Designing a minibinder against an Acutalibacter HEAT repeat protein

A binder at this site must cover greasy and aromatic side chains while accommodating the acidic ones beside them, which are costly to bury without a partner. The target was a HEAT repeat domain-containing protein from Acutalibacter, and the binder had 67 residues. All structures, and all gains, losses and ties, were computed rather than measured.

Target sequence: MKGTVKMGKLEKIEKFATKGKVDKLLSFLHDPDRQVCLRAIEALGGFTSQIDVLGALAEMMDDGDVVQRKAAAESFASSEGSYAESVLMHRLEQETDAGVKEAMRESLASIKSHTK

Starting binder: MKKSESEEFQRLQQEVLAKLYGYGREMGISHSELIEIVKSMSEEEAEEFLKNSDDPIEYIKRLMRRR

Co-folded model of the target and the binder:
């Protein structure tokens, strides 16, 4: 099975997410396997109270491909506070992909609803 | 021991980060650099920064040189 190594990394990401091992999750963002990176982005959406997570997701929205940028925007939906709002508002002005823009708008709306 | 930080301290860090982001964006500072700046700040420094807005850009430059 050529996917055995990939399945091992994906399984580790799930384990680290369950245990709250944020530093381990962050390390997977640099993995050359795009599926591993995307899974880490998704898992990090559960830890947006930590600025390391917010910063990493923001960088992914800047530097990622379309799929990665969309996943990072979606992972911002659980965040609270003005940094996340500011990042999404700024990125939305610069973003050209319609799917990514919609994800950014949805996450921004979610963040704003938390303050009401 | 990041998970041992209080929710109050995490909220303080996010407020500082938000304020720094506005200025840092104009200066071309990356998100990673802003995070390292905020992590280098003591709770007392963070509180002073939020209360004091005399020259936020010079404050950012000073913190960056400290690194």
């Amino acid at each position: 099975m050529k996917g055995t190594v990939k399945m091992g990394k994906l399984e580790k990401i799930e384990k680290f997410a369950t245990k709250g091992k944020v530093d381990k999750l962050l390390s997977f963002l640099h993995d050359p396997d795009r599926q591993v990176c995307l899974r880490a982005i998704e898992a990090l959406g559960g830890f947006t109270s930590q600025i390391d997570v917010l910063g990493a997701l923001a960088e992914m929205m800047d530097d990622g491909d379309v799929v990665q940028r969309k996943a990072a925007a979606e992972s911002f939906a659980s965040s609270e506070g003005s940094y996340a709002e500011s990042v999404l508002m700024h990125r939305l002005e610069q973003e050209t992909d319609a799917g990514v823009k919609e994800a950014m708008r949805e996450s921004l709306a979610s963040i704003k609803s938390h303050t009401k | 021991m990041k998970k041992s930080e209080s929710e109050e301290f995490q909220r303080l860090q996010q407020e500082v980060l938000a304020k720094l982001y506005g200025y840092g964006r104009e200066m071309g500072i990356s998100h990673s650099e802003l995070i390292e700046i905020v992590k280098s700040m003591s709770e007392e420094e963070a509180e002073e920064f939020l209360k004091n807005s005399d020259d936020p850009i010079e404050y950012i430059k000073r913190l960056m040189r400290r690194r």

The binder's first helix ran from target S49 and I51 across Y83 to H90. Its second faced target I51 and the acidic D52, E59 and D62. Each candidate carried swaps in the binder and was compared with the baseline, the best design so far.

1. The first candidate combined K2N, A18G and Y21F. K2 had no steady contact, A18 rested on target S82 and Y83, and Y21 on target Y83, S86 and V87. The prediction classed it as roughly affinity-neutral, and the baseline stayed. G18 only grazed its neighbors, while F21 added target H90, suggesting that the tyrosine hydroxyl was dispensable.

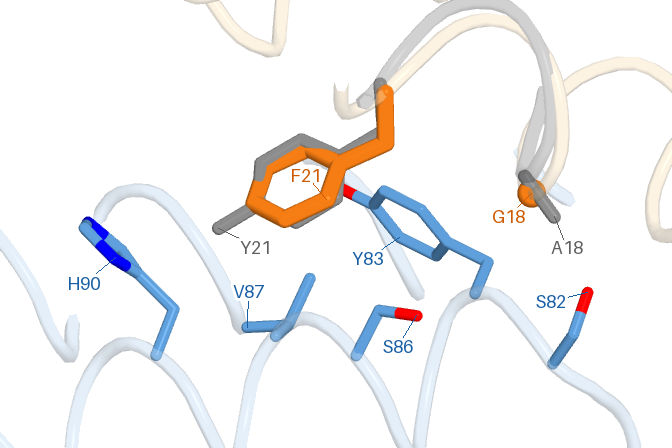
Y21F and A18G near target S82, Y83, S86, V87 and H90, with old side chains gray, new ones orange and target residues blue. Here and below, any dashes link polar atoms that lie close in one sampled model; the discussion ignores those that don't recur across predictions.

2. Q10E came with R67L. Q10 had brushed target S49 and Q50, and R67 had no steady contact. Predicted affinity was gained, making this the baseline. E10 packed against target S49 and hydrogen-bonded to it. A carboxylate is a good acceptor and may have helped, although R67L was not separated out.

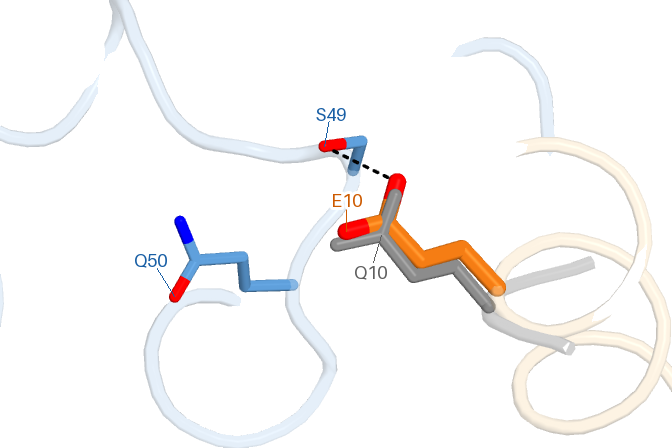
Q10E beside target S49 and Q50.

3. Next came A18G, R25L and I35V. A18 had touched target S82 and Y83, R25 target H90, and I35 target I51, D52 and G55. Modelled binding was stronger, and all three were carried forward. G18 made little contact, L25 kept H90, and V35 let go of G55. Binder H31 now reached that glycine, and binder S32 added a hydrogen bond to target E59, so the smaller valine may have let the second helix settle closer.

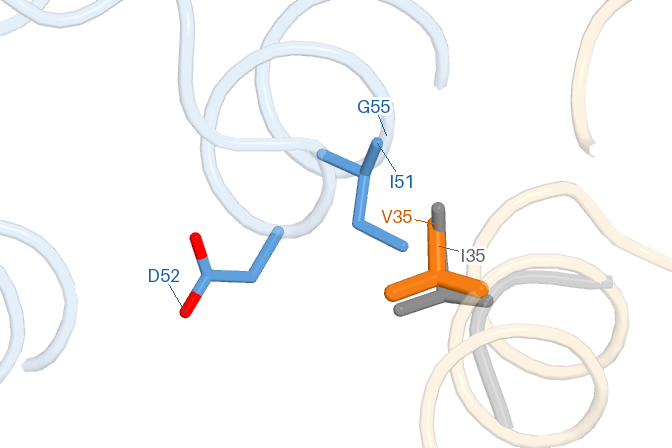
I35V beside target I51, D52 and G55.

4. This candidate carried Q13Y, S30F, V38S and K39R. Q13, V38 and K39 had all leaned on target I51, while S30 skimmed target E59. Expected binding was greatly reduced. Y13 and R39 kept I51, and R39 formed a salt bridge with target D52, but S38 almost lost contact and binder E10 lost its bond to target S49. Replacing valine with a small polar residue beside a greasy one was a plausible cost.

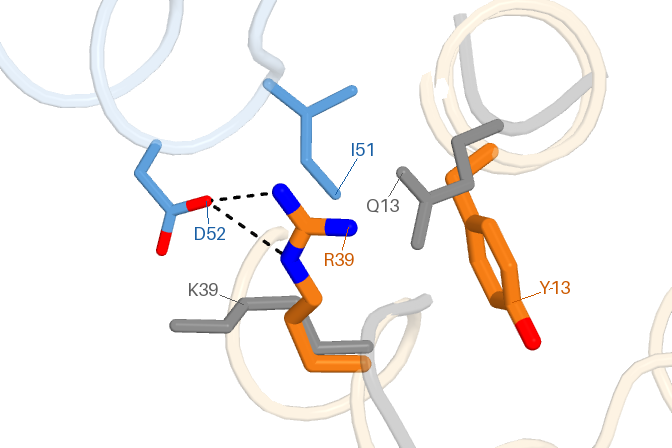
K39R and Q13Y near target I51 and D52.

5. L17M was paired with G18L. L17 had lain against target I51 and Y83, and G18 scarcely met target S82 and Y83. Against the baseline, this was a weaker predicted binder. M17 kept its partners and L18 packed on S82 and Y83, but binder S32 lost its bonds to target E59, and binder H31 its packing on Y83. Added bulk may have pushed the second helix away.

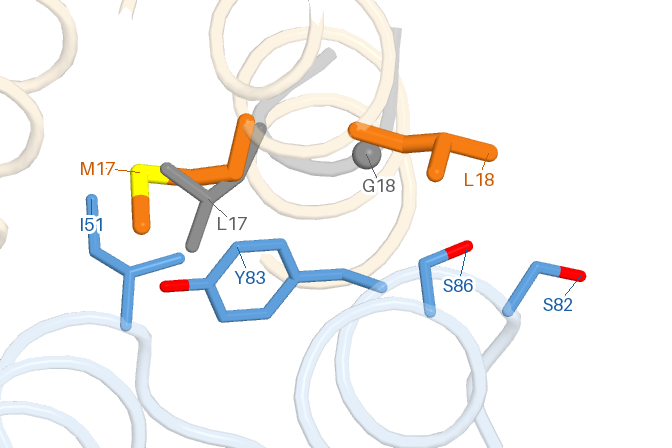
L17M and G18L among target I51, S82, Y83 and S86.

6. L25T, H31I and V35T went in together. L25 had covered target H90, and V35 target I51 and D52. H31 had packed on target G55, A58, E59 and Y83, hydrogen-bonding to D62 and Y83. The model classed the set as strongly affinity-reducing. No reliable pose emerged, so new contacts were unknown. Isoleucine cannot supply histidine's side-chain hydrogen bonds, which was one possible explanation.

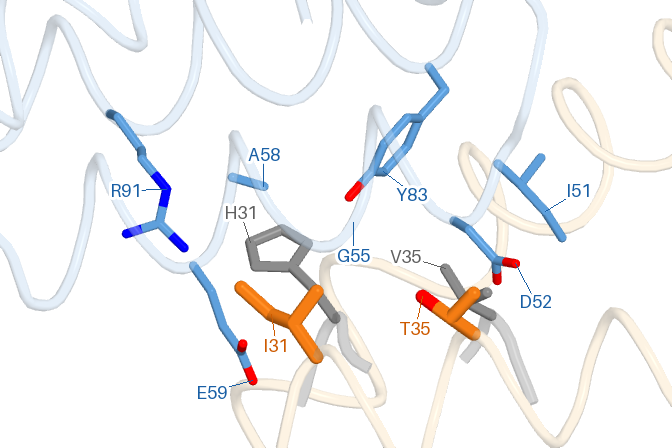
H31I and V35T near target I51, D52, G55, A58, E59 and Y83.

7. The swaps here were G18W, H31K and V35F. G18 had sat lightly by target S82 and Y83, H31 bonded to target D62 and Y83, and V35 touched target I51 and D52. Much predicted affinity was lost, and the complex could not be modelled confidently. The large rings may have crowded the interface, and lysine, though suited to acidic neighbors, lacks histidine's flat shape.

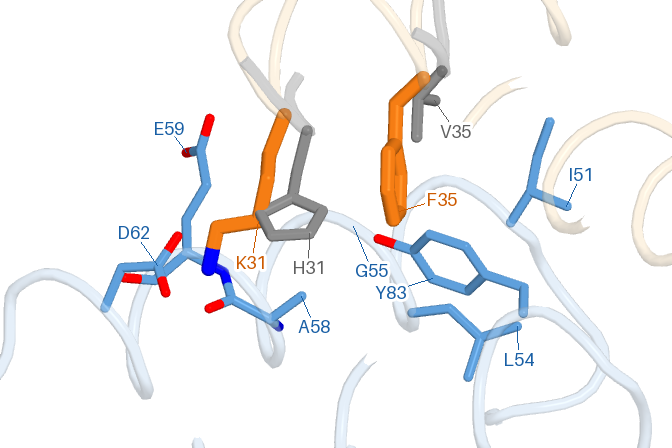
H31K and V35F, laid onto the earlier design's pose, near target I51, G55, E59, D62 and Y83.

8. L17I and K39R changed two residues that touched target I51, with L17 also meeting target Y83. Computed binding was weaker. Both replacements kept those partners, so the contacts did not explain the loss. Isoleucine branches nearer the backbone than leucine and may have fitted less comfortably.

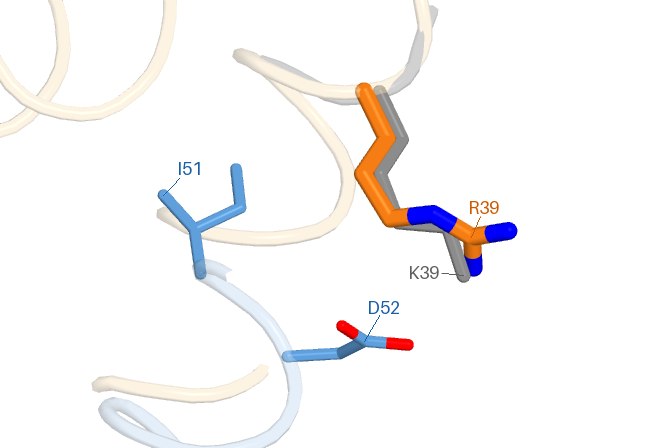
K39R beside target I51 and D52.

9. E10Q and S32G altered two hydrogen-bonding residues, E10 at target S49 and S32 at target E59. Expected binding was about unchanged, and the baseline stood. Q10 lost its bond, while G32 kept only the backbone bond to E59. Neither side-chain bond seemed essential here, a reason for caution in crediting E10 for candidate 2.

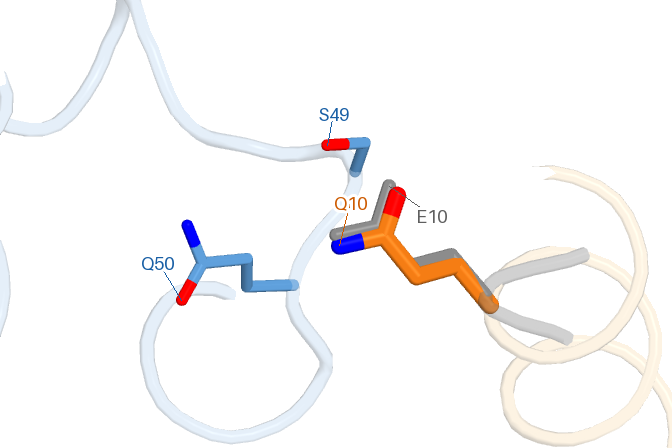
E10Q beside target S49 and Q50.

10. This candidate joined S6K, Q14I, L20F and Y21F. Q14 had touched target S49 and L54 and bonded to the S49 backbone, Y21 lay on target Y83, S86 and V87, and S6 and L20 had no steady contact. It was a stronger predicted binder and became the baseline. I14 spread over target S49, Q50, I51 and L54, and F21 added target H90. Binder E10 shifted its bond to the target I51 backbone, while binder Q13 left I51. Better nonpolar coverage by I14 was a likely contributor, though no swap was isolated.

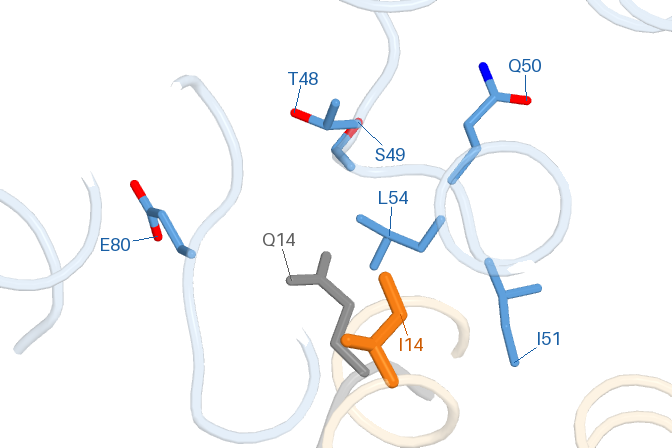
Q14I among target S49, Q50, I51 and L54.

11. L17A, S32A and P56I followed. L17 had contacted target I51 and Y83, S32 bonded to target E59, and P56 had no steady contact. The prediction was a large reduction in affinity. A17 kept its partners with far less side chain, A32 kept only the backbone bond, and binder E10 slipped from target I51 to S49. Thinner packing probably hurt, and replacing the proline may have disturbed the binder's fold.

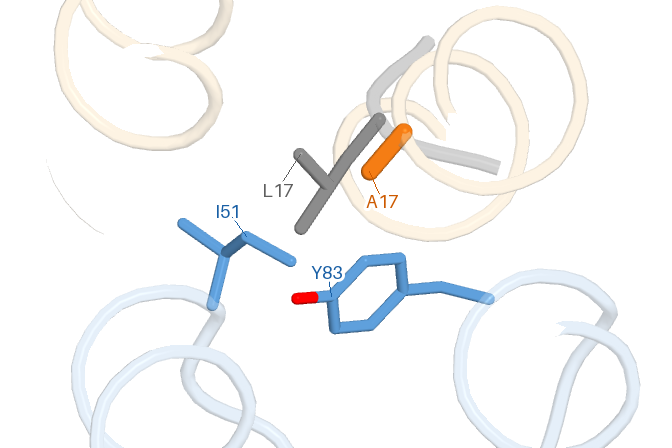
L17A beside target I51 and Y83.

12. I14Q, H31M, V35L and K39Y touched both helices. I14 had covered target S49, Q50, I51 and L54, H31 bonded to target D62 and Y83, V35 met target I51, and K39 formed a salt bridge with target D52. Modelled affinity fell sharply, with no trustworthy pose. Glutamine had worked at position 14 before, so suspicion fell mainly on the second helix, stripped of its histidine and the lysine's charge.

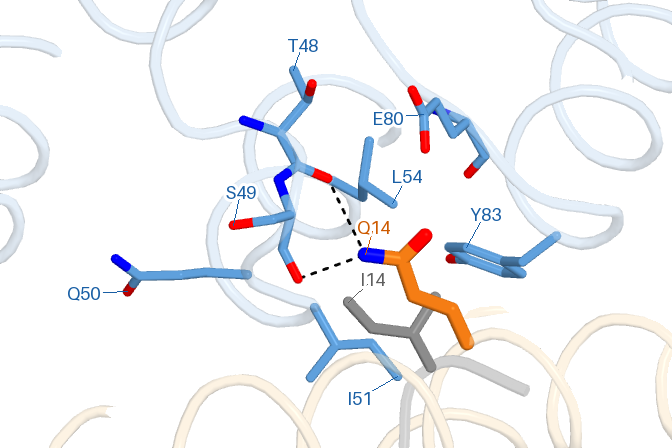
I14Q near target S49, Q50, I51 and L54.

13. R11K accompanied L17A. R11 had no steady contact, whereas L17 spanned target I51 and Y83. Predicted binding was weaker. A17 still touched both, but binder E10 again left I51, and binder L34 now met Y83. Since R11K was conservative and K11 made no steady contact either, this pointed toward a need for leucine's bulk at position 17.

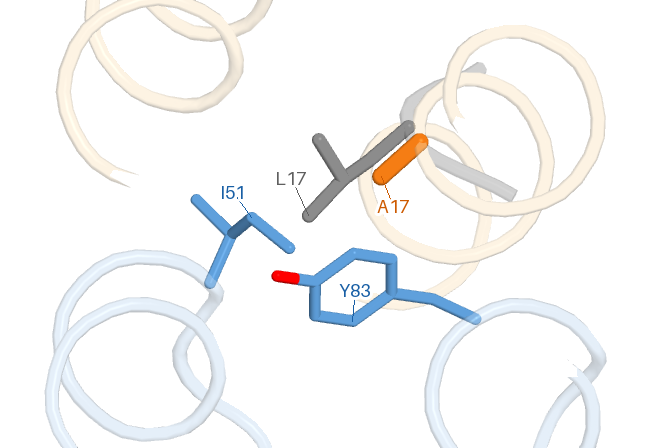
L17A with target I51 and Y83.

14. L17R, F21L, S32D and E36M were combined. L17 had touched target I51 and Y83, and F21 target Y83, S86, V87 and H90. S32 bonded to target E59, and E36 sat near the like charge of target D52. Expected binding was severely reduced, and the pose was uncertain. Arginine in a greasy spot and aspartate beside E59 could have outweighed any relief of repulsion at position 36.

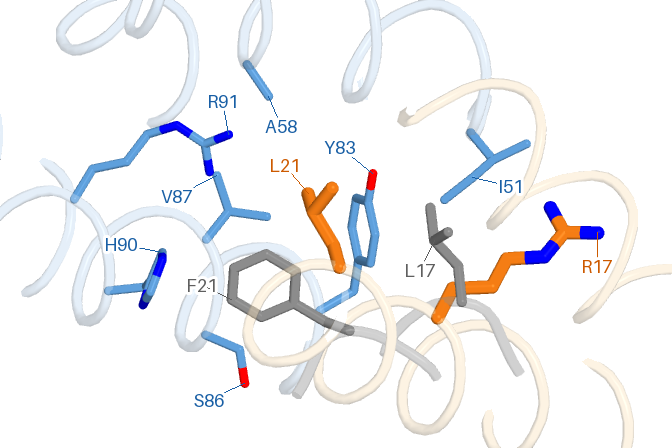
F21L and L17R near target I51, Y83, S86, V87 and H90.

15. E10D, I14Y and L25V all lay on the first helix. E10 had touched target Q50 and bonded to the I51 backbone, I14 covered target S49, Q50, I51 and L54, and L25 met target H90. This variant was a far weaker predicted binder. V25 kept H90, but D10 had no steady contact. Y14 kept L54 and turned toward target E80, G81 and Y83, bonding to the E80 backbone. Uncovering I51 probably cost more than these contacts returned.

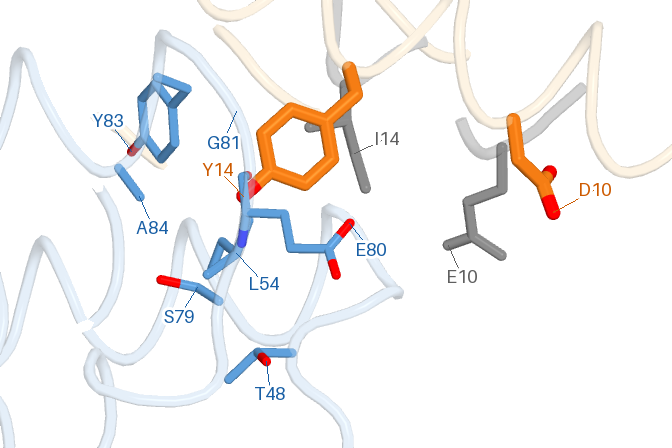
I14Y and E10D near target L54, E80, G81 and Y83.

16. This candidate carried E10D, L17A, F21M and L25W. E10 had held target Q50 and I51, L17 target I51 and Y83, F21 target Y83, S86, V87 and H90, and L25 target H90. It was modelled as strongly affinity-reducing. D10 barely reached the target, A17 kept its partners, and M21 retained only Y83. W25 covered S86, V87 and H90 and bonded to S86, but binder H31 lost its bond to target D62. Tryptophan apparently could not offset the losses elsewhere.

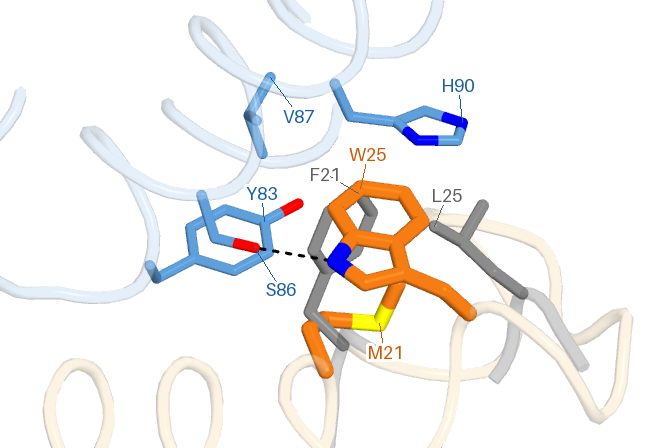
F21M and L25W near target Y83, S86, V87 and H90.

17. I14L, L17A and K39Q changed three neighbors of target I51. I14 had also touched target S49, Q50 and L54, L17 target Y83, and K39 target D52. Predicted affinity was lost. L14 kept only S49 and I51, A17 kept both partners, and Q39 gave up the salt bridge. Sparser packing and the missing charge may both have contributed.

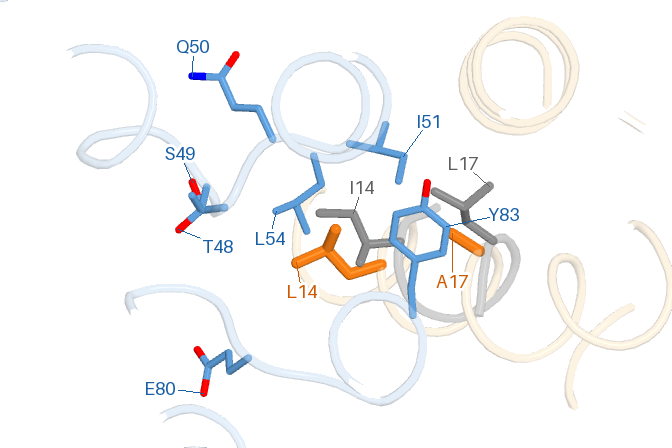
I14L and L17A near target S49, Q50, I51, L54 and Y83.

The best design was candidate 10, with a confidently modelled interface and far better predicted binding than the start. It carried S6K, Q10E, Q14I, A18G, L20F, Y21F, R25L, I35V and R67L.

Final binder: MKKSEKEEFERLQIEVLGKFFGYGLEMGISHSELVEIVKSMSEEEAEEFLKNSDDPIEYIKRLMRRL

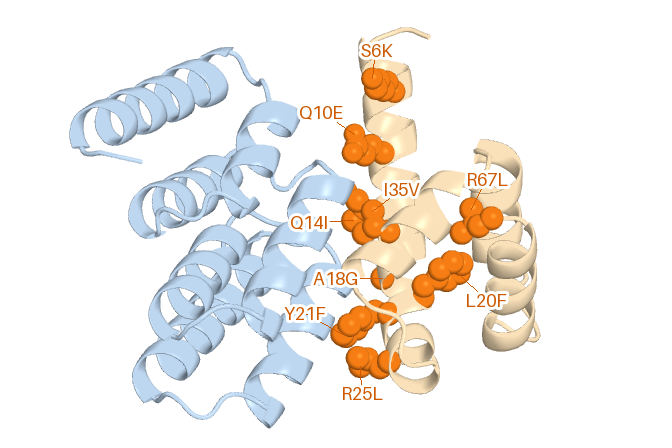
The final complex, with the target pale blue, the binder pale orange and side chains that differ from the start as orange spheres.

Although swaps were always tested in groups, the predictions favored nonpolar coverage of target I51 by binder I14, L17, V35 and V38. They favored L17 and an aromatic ring at position 21 against target Y83, with leucine at position 25 on target H90. Among polar binder residues, they favored H31 bonding to target D62 and Y83 and, less firmly, K39 facing target D52 and E10 reaching the target I51 backbone. They leaned against replacing L17 or H31, adding bulk at positions 18 or 35, shortening E10 to aspartate, and placing polar residues at positions 35 or 38 beside target I51.